Target, a K Homology domain-containing protein from Scleractinia: MEKGSDNGKKSKNGGKTRNTNDDLRRSTQEEACEFLPVAENHIGFIIGKKGSTVKQIQETSGAKISTQSEKGRIGFAIRGNERQRARAKELIHKKLVGSY

Starting antibody Fv: VH: EVQLQQSGPGLVKPSQTLSLTCAISGDSITHYRNAWNWIRQSPSRGLEWLGRTYYAREWRNDYAVSVKSRITINPDTSKNQFSLQLNSVTPEDTAVYYCARERIYIKGGPLIEFFDVWGQGTMVTVSS VL: QAVVTQPASVSGSPGQSITISCTGTSSDVGAFGSVSWYQQHPGKAPKLIIYENTKRASGISYRFSGSKSGNTASLTISGLQAEDEANYYCSSSAPDDSFGGGTKVTVL

The predicted pose of the binder on its target:
């Protein structure tokens, strides 16, 4: 769905008020962090030799990925907007399925 | 407390195989964040990374191009140890050999890796 | 062949600050890599002092600090002391992972 293609109407400036187009752009670009659990022995496989695989996944998706472990759960923290996070998860899943 | 204890002979004849062992205490050789490395040091070449072994769905190895044809690094999970074998040695392989634990993870872009625990070192001389 | 480059030597007087550089590429030092620093006294194994570019290893004095700008990482030793005289190595996340050539620090 396209957003922010609007004509960018400006309200009268009465100080440091923001306009509606900035709010819409901020809203659609908001990033979030999502945890993707993976089996412990798959962490190194997704990182790849010298990080090559995960670097490529980050570049292709636009998401930022971190290894994370908490409360006995191991996996990746994935940060980005909704599209970026979905893309990163898809690429990770494809790597795991394609390697078997 | 994680410790690495090295063992193996310090004198090897040319054309023979250099063989060293590194015993791990305080950590598991299969821990997902770690890789197990051999690094050597000589006055002419400084610190030189030789290779690593690590567990990721299966045991995997990375070897330095300079020694790839001659090196083998083997894990032994039952003894929590890993070994170095370097075939067909020459006097240029004379060095102090270290094993080292490497911590590996990614943090929002950069790959983070560092050698946080080192063995005591084994001086290996290749001479007739 | 080192992938990263360090000066061969750096010297300073007690109490001064010195800086050691480690220069590489975006893949080993820059945006997609990281640098760690090791101190080695004669006859001893290397000891980790800085990891993740800027974090001090456990038990390492606050006089040691790490930084990174572009494709160059730096180790700074402030309040230089006699026991800081040693060789210092950087290591990065390059494909043929290697250490810098080392920097001999001399305390005058």
């Amino acid at each position: 769905m396209e957003k922010g293609s609007d004509n960018g109407k400006k309200s009268k400036n009465g100080g440091k008020t923001r306009n509606t187009n900035d709010d819409l752009r901020r809203s659609t670009q908001e990033e979030a962090c999502e945890f993707l659990p993976v089996a412990e022995n798959h962490i190194g496989f997704i990182i790849g030799k010298k990080g090559s695989t995960v670097k490529q996944i980050q570049e292709t998706s636009g998401a930022k990925i971190s290894t994370q472990s908490e409360k006995g759960r191991i996996g990746f923290a994935i940060r980005g907007n909704e599209r970026q996070r979905a893309r990163a998860k898809e690429l990770i899943h494809k790597k795991l399925v394609g390697s078997y | 407390e994680v410790q690495l204890q090295q063992s193996g002979p310090g004198l090897v004849k040319p054309s023979q195989t250099l063989s060293l062992t590194c015993a791990i205490s305080g950590d598991s050789i299969t821990h997902y964040r770690n890789a197990w490395n051999w690094i050597r040091q000589s006055p002419s070449r400084g610190l030189e990374w030789l290779g690593r072994t690590y567990y990721a769905r299966e045991w995997r190895n990375d070897y330095a191009v300079s020694v790839k044809s001659r090196i083998t690094i083997n894990p032994d999970t039952s003894k929590n140890q890993f070994s170095l074998q370097l075939n067909s040695v020459t006097p240029e392989d004379t060095a102090v050999y270290y094993c080292a634990r490497e911590r590996i993870y990614i943090k929002g872009g950069p790959l983070i890796e560092f050698f946080d625990v080192w063995g005591q070192g084994t001086m290996v001389t290749v001479s007739s | 062949q080192a992938v990263v480059t360090q000066p061969a030597s750096v010297s300073g007087s007690p109490g001064q600050s010195i800086t050691i550089s480690c220069t590489g590429t975006s893949s080993d030092v820059g945006a997609f890599g990281s640098v760690s620093w090791y101190q080695q006294h004669p006859g001893k194994a290397p000891k980790l002092i800085i990891y993740e570019n800027t974090k001090r290893a456990s038990g390492i004095s606050y006089r040691f600090s790490g930084s990174k700008s572009g494709n160059t990482a730096s180790l700074t030793i402030s309040g230089l002391q006699a026991e800081d005289e040693a060789n210092y190595y950087c290591s990065s996340s390059a494909p043929d992972d290697s250490f810098g050539g080392g920097t001999k620090v001399t305390v005058l």

The site spans helices, strands and a loop of the target. Antibody residues are marked HC (heavy chain) or LC (light chain) and numbered sequentially along each chain; unmarked residues are the target's. HC CDR-H2 lies against the helical stretch from Asn41 to Phe45, while CDR-H3 hydrogen-bonds to the strand from Ile65 to Thr67. Lys50, in the loop, meets both chains. All structures and outcomes here are computed predictions, with no laboratory measurement behind them.

## Mutant 1: LC A94G

LC Ala94, in CDR-L3, makes a backbone hydrogen bond to Lys50. On a first look, removing its methyl group is predicted to help binding greatly, and this becomes the working design. LC Gly94 keeps the bond, while HC Arg60 loses its packing on Phe45. These contacts do not explain the gain, though glycine may let the loop settle more comfortably.

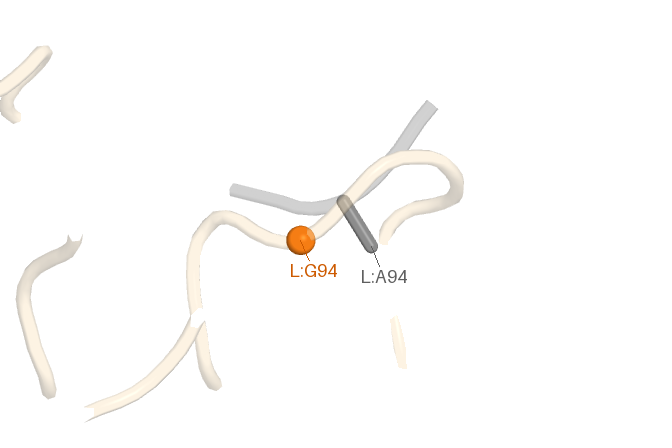
LC A94G, with no target residue near enough to draw; close-ups show old side chains in gray, new ones in orange and target residues in blue. Each close-up shows one of several predicted models, with close polar atoms joined by dashes; some don't hold up in repeat predictions, and the text doesn't count them.

## Mutant 2: HC Y32R, LC G94I, LC D97L

HC Tyr32 rests on Glu40, Ile43 and Ile74, LC Gly94 hydrogen-bonds to Lys50, and LC Asp97 forms a salt bridge with that lysine. Together the edits seem to diminish predicted affinity sharply and are dropped. No reliable pose emerges. Losing an aromatic contact or a charge pair could be responsible, but the edits cannot be separated.

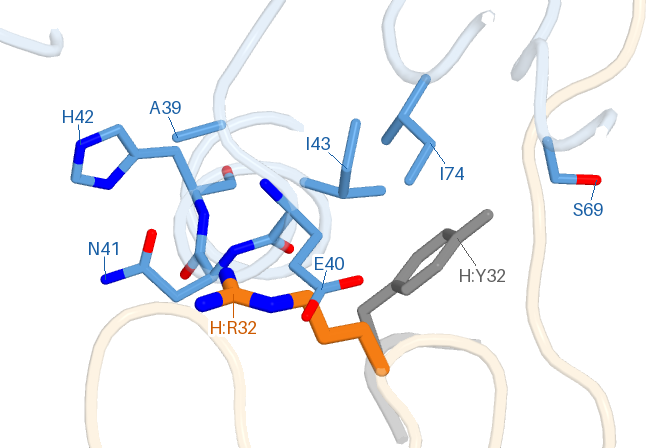
HC Y32R overlaid on the earlier pose, near Glu40, Ile43 and Ile74.

## Mutant 3: HC Y55W, HC L111W, LC S93A

HC Tyr55 grazes Asn41, HC Leu111 lies against Lys50 and Gly51, and LC Ser93 brushes Lys50. This combination is predicted to weaken binding severely and is set aside. The model cannot place the antibody with confidence. Two tryptophans may be too bulky here, although no single edit can be blamed.

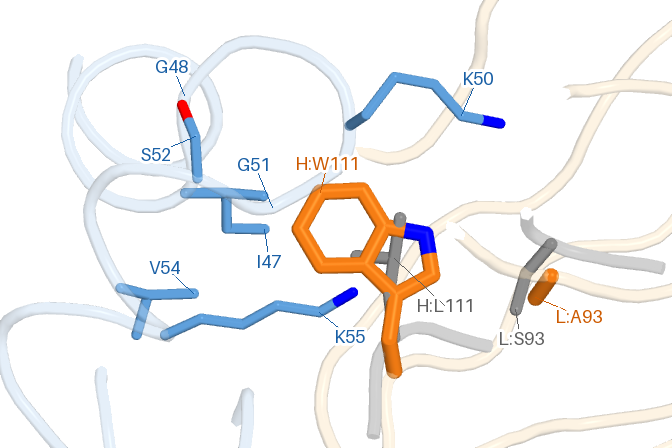
HC L111W and LC S93A overlaid on the earlier pose, near Lys50, Gly51 and Val54.

## Mutant 4: LC D97N

This edit replaces LC Asp97, the salt-bridge partner of Lys50, with its neutral amide. Predicted binding is far weaker than in the working design, which stands. The pose becomes uncertain. Asparagine keeps roughly the same shape, so the missing negative charge is the likely cause.

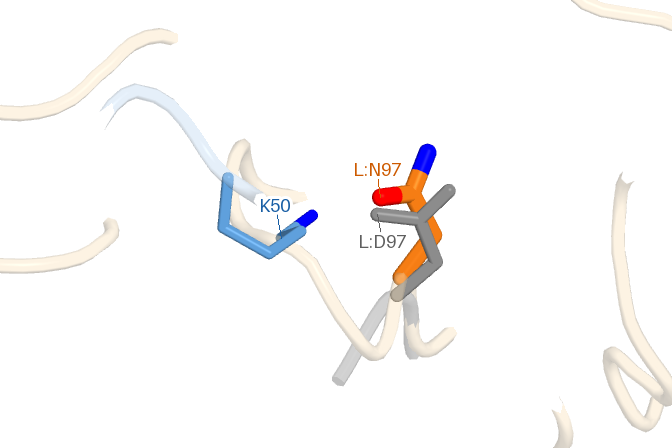
LC D97N overlaid on the earlier pose, beside Lys50.

## Mutant 5: HC R52P

HC Arg52, in CDR-H2, holds its positive charge close to Lys50. The edit makes for a better predicted binder and joins the working design. HC Pro52 has no steady target contact, but HC Ala56 and HC Arg60 gain packing on Phe45, and HC Asp62 forms a salt bridge with Lys49. Relieving charge repulsion probably lets this region sit more snugly.

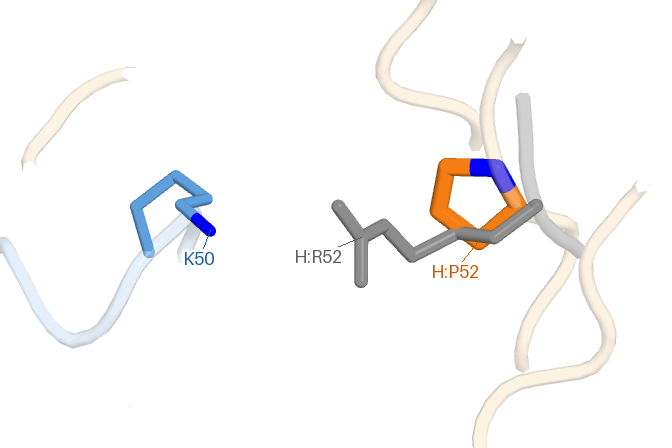
HC R52P beside Lys50.

## Mutant 6: HC A56H, HC K107T, LC D97N

HC Ala56 nestles against Gly44 and Phe45, HC Lys107 skims Ile65 and Ser66, and LC Asp97 pairs with Lys50. At a glance, the trio is predicted to hurt binding badly, so it is discarded. There is no dependable pose. LC D97N was similarly damaging alone, so we learn little about the other edits.

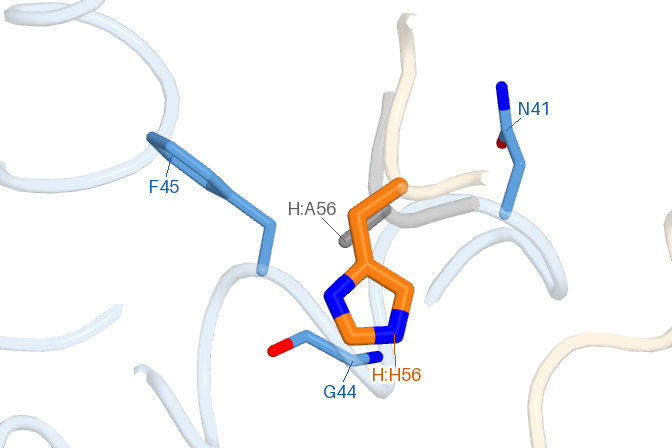
HC A56H near Asn41, Gly44 and Phe45.

## Mutant 7: HC Y54A

HC Tyr54 makes only glancing contact with Lys49. Shortening it seems to reduce predicted affinity steeply, and the tyrosine stays. HC Ala54 has no steady target contact, and neighboring HC Tyr55 stops packing on Asn41. The large side chain may support the shape of CDR-H2, a job its direct contacts would not reveal.

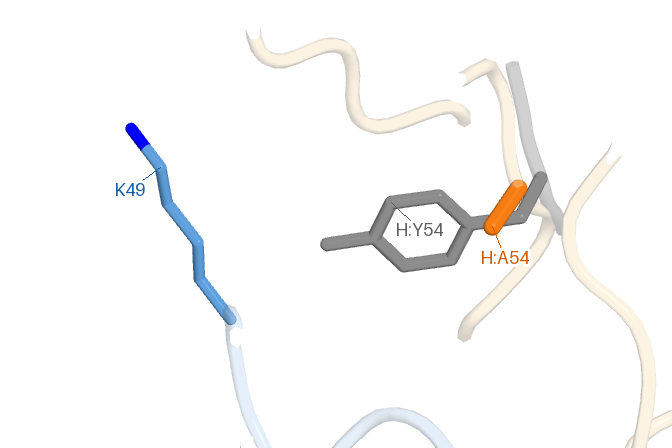
HC Y54A near Lys49.

## Mutant 8: HC Y54R, HC I106L, HC P110E

HC Tyr54 brushes Lys49, and HC Pro110 has no steady partner. HC Ile106 packs against Val54, Ile65, Ser66 and Phe76, and hydrogen-bonds through its backbone to Thr67. The combination is predicted to strengthen binding, and all three edits enter the working design.

HC Leu106 keeps those contacts and adds Ile47. HC Arg54 lightly touches Gly44 and Ile47, while HC Glu110 finds no partner. The HC Asp62 salt bridge moves from Lys49 to Lys50, the backbone bond with Ile65 passes from HC Gly108 to HC Gly109, and HC Tyr105 loosens from Thr67. Leucine may fill the hydrophobic patch better, and arginine may retain the bulk that alanine lacked, but no edit earns the credit alone.

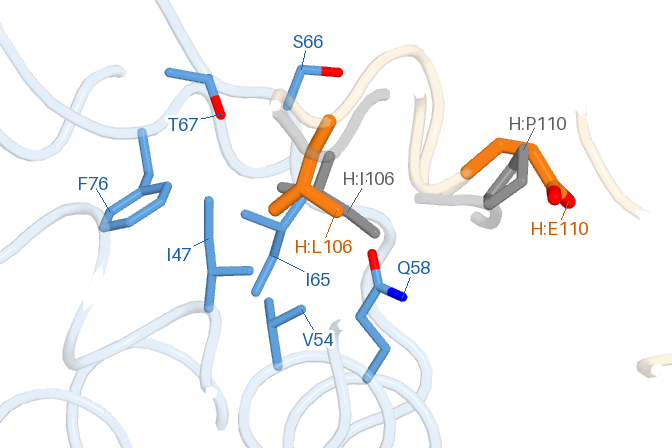
HC I106L and HC P110E, with Ile47, Val54, Ile65, Thr67 and Phe76.

## Mutant 9: HC E58R

HC Glu58, in CDR-H2, has no lasting target contact. With its charge reversed, predicted binding is about level with the working design, and the edit is not kept. HC Arg58 grazes Tyr100, HC Arg57 gains packing on Asn41, and HC Asp62 bridges to Lys49. Extra contacts evidently need not improve a design.

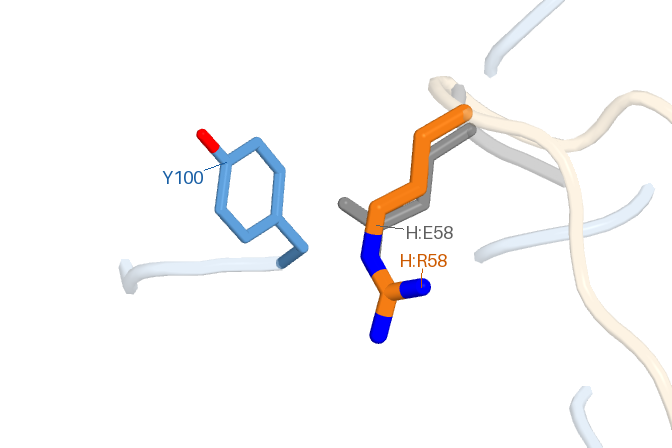
HC E58R near Tyr100.

## Mutant 10: HC Y105M

HC Tyr105, in CDR-H3, only just reaches Thr67. The edit makes for a worse predicted binder and is rejected. Methionine touches Thr67 just as lightly, but HC Leu106 trades packing on Phe76 for Thr67, and the HC Asp62 salt bridge shifts from Lys50 to Lys49. The ring may help hold its neighbor in the hydrophobic patch.

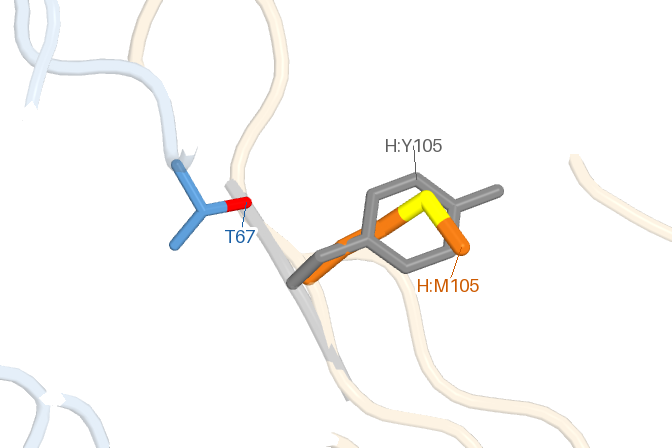
HC Y105M beside Thr67.

## Mutant 11: LC P95G

LC Pro95 sits at the edge of contact with Lys50. A quick assessment predicts little effect on binding, so proline remains. Glycine keeps the faint contact, and HC Asp62 gains a salt bridge with Lys49. The proline's rigidity appears dispensable.

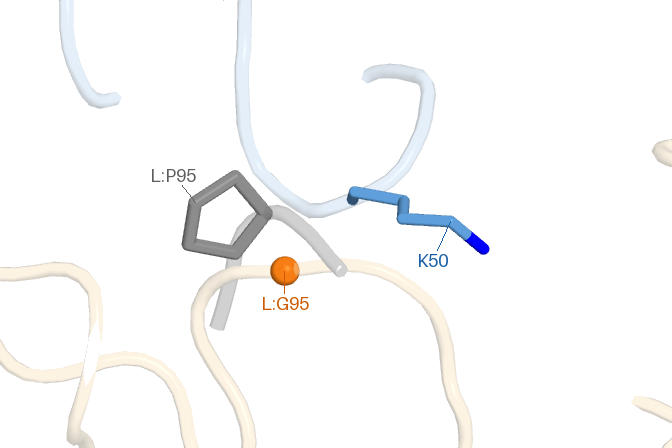
LC P95G near Lys50.

## Mutant 12: LC V29P

LC Val29, in CDR-L1, does not consistently touch the target. The edit seems to leave predicted affinity intact and is not carried forward. Proline makes no steady contact either, which probably explains the tolerance.

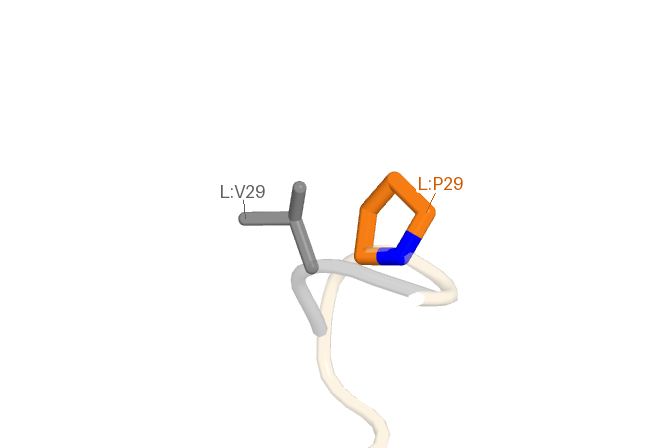
LC V29P, with no target residue near enough to draw.

## Mutant 13: HC E58R, HC F114Y, LC V29P

None of HC Glu58, HC Phe114 and LC Val29 has a stable target partner. Their joint replacement is predicted to leave binding essentially unchanged, and the working design stands. The new side chains also stay out of steady contact, although HC Asp62 again bridges to Lys49. These positions are probably too peripheral to matter much.

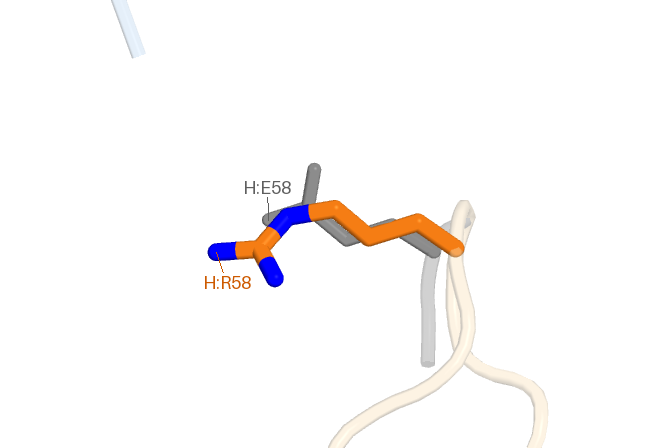
HC E58R, with no target residue near enough to draw.

## Mutant 14: HC N61D, HC L106Y, LC G94L

HC Asn61 skims Lys49, HC Leu106 fills the hydrophobic patch, and LC Gly94 now only brushes Lys50. Predicted binding falls far below that of the working design, and the edits are dropped.

HC Tyr106 keeps Val54 and the Thr67 backbone bonds, but leaves Ile47, Ile65, Ser66 and Phe76 to pack against and hydrogen-bond with Gln58. HC Asp61 has no steady contact, and LC Leu94 packs on Lys50. HC Glu113 bridges to Lys50 as HC Asp62 switches to Lys49, and the Ile65 backbone bond returns to HC Gly108. The vacated patch is a plausible cause, though this mutant does not isolate it.

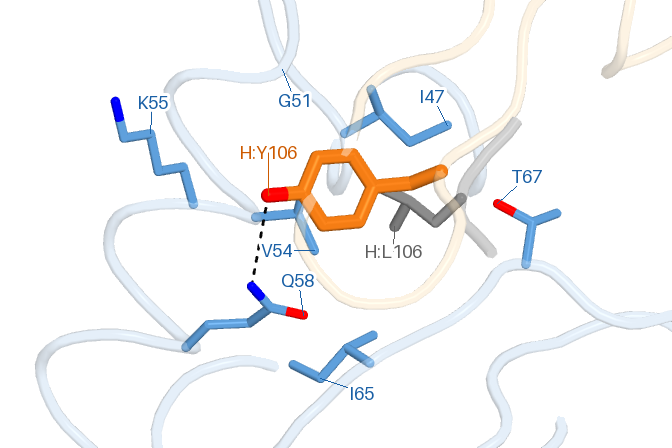
HC L106Y among Ile47, Val54, Gln58, Ile65 and Thr67.

## Mutant 15: LC G30D

LC Gly30, in CDR-L1, has no regular contact with the target. The edit gives a predicted binder of about equal strength and is left out. HC Asp62 picks up Lys49, but the new aspartate has no partner, suggesting that negative charge needs careful placement to help.

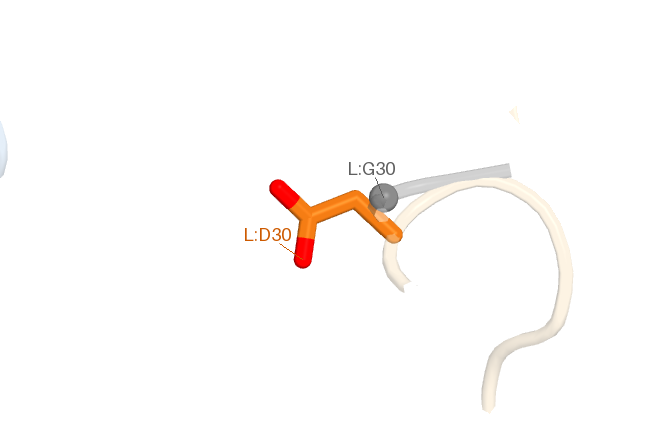
LC G30D, with no target residue near enough to draw.

## Mutant 16: LC G94E

LC Gly94 lies just within reach of Lys50. On inspection, glutamate is predicted to be roughly neutral for binding, so glycine stays. LC Glu94 forms a salt bridge with Lys55, whose benefit may be offset by lost flexibility. The position can evidently accommodate a larger side chain.

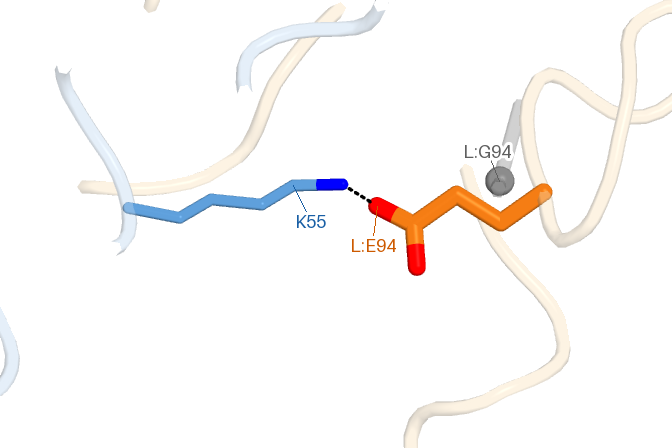
LC G94E beside Lys55.

## What the predictions favor

The best design is mutant 8, carrying LC A94G and HC R52P, Y54R, I106L and P110E. It has a confidently modelled interface and is predicted to bind far better than the starting antibody.

Final sequence: VH: EVQLQQSGPGLVKPSQTLSLTCAISGDSITHYRNAWNWIRQSPSRGLEWLGPTRYAREWRNDYAVSVKSRITINPDTSKNQFSLQLNSVTPEDTAVYYCARERIYLKGGELIEFFDVWGQGTMVTVSS VL: QAVVTQPASVSGSPGQSITISCTGTSSDVGAFGSVSWYQQHPGKAPKLIIYENTKRASGISYRFSGSKSGNTASLTISGLQAEDEANYYCSSSGPDDSFGGGTKVTVL

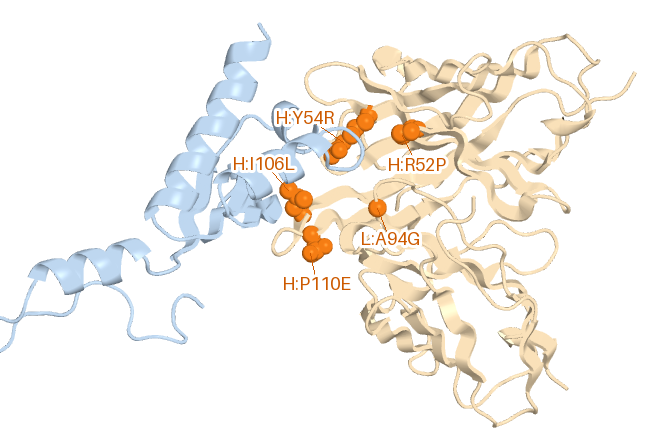
The final complex, with the target in pale blue, the antibody in pale orange and changed side chains as orange spheres.

The predictions favor a branched aliphatic side chain at HC 106, covering Ile47, Val54, Ile65 and Phe76, while the CDR-H3 backbone bonds to the target's strand. Tyrosine at HC 105 and a large residue at HC 54 appear to provide support. Along the helix, the best design keeps HC Tyr32 on Ile43, small HC Ala56 against Gly44, and HC Arg57 and HC Arg60 on Phe45, though none was tested alone.

Near Lys49 and Lys50, the predictions favor acidic partners: HC Asp62 and especially LC Asp97, although the latter only packs against Lys50 in the final model. Glycine suits LC 94, and glutamate is tolerated there. The changes to avoid are positive charge at HC 52, neutralizing LC 97, shrinking HC 54 to alanine and, less certainly, tyrosine at HC 106.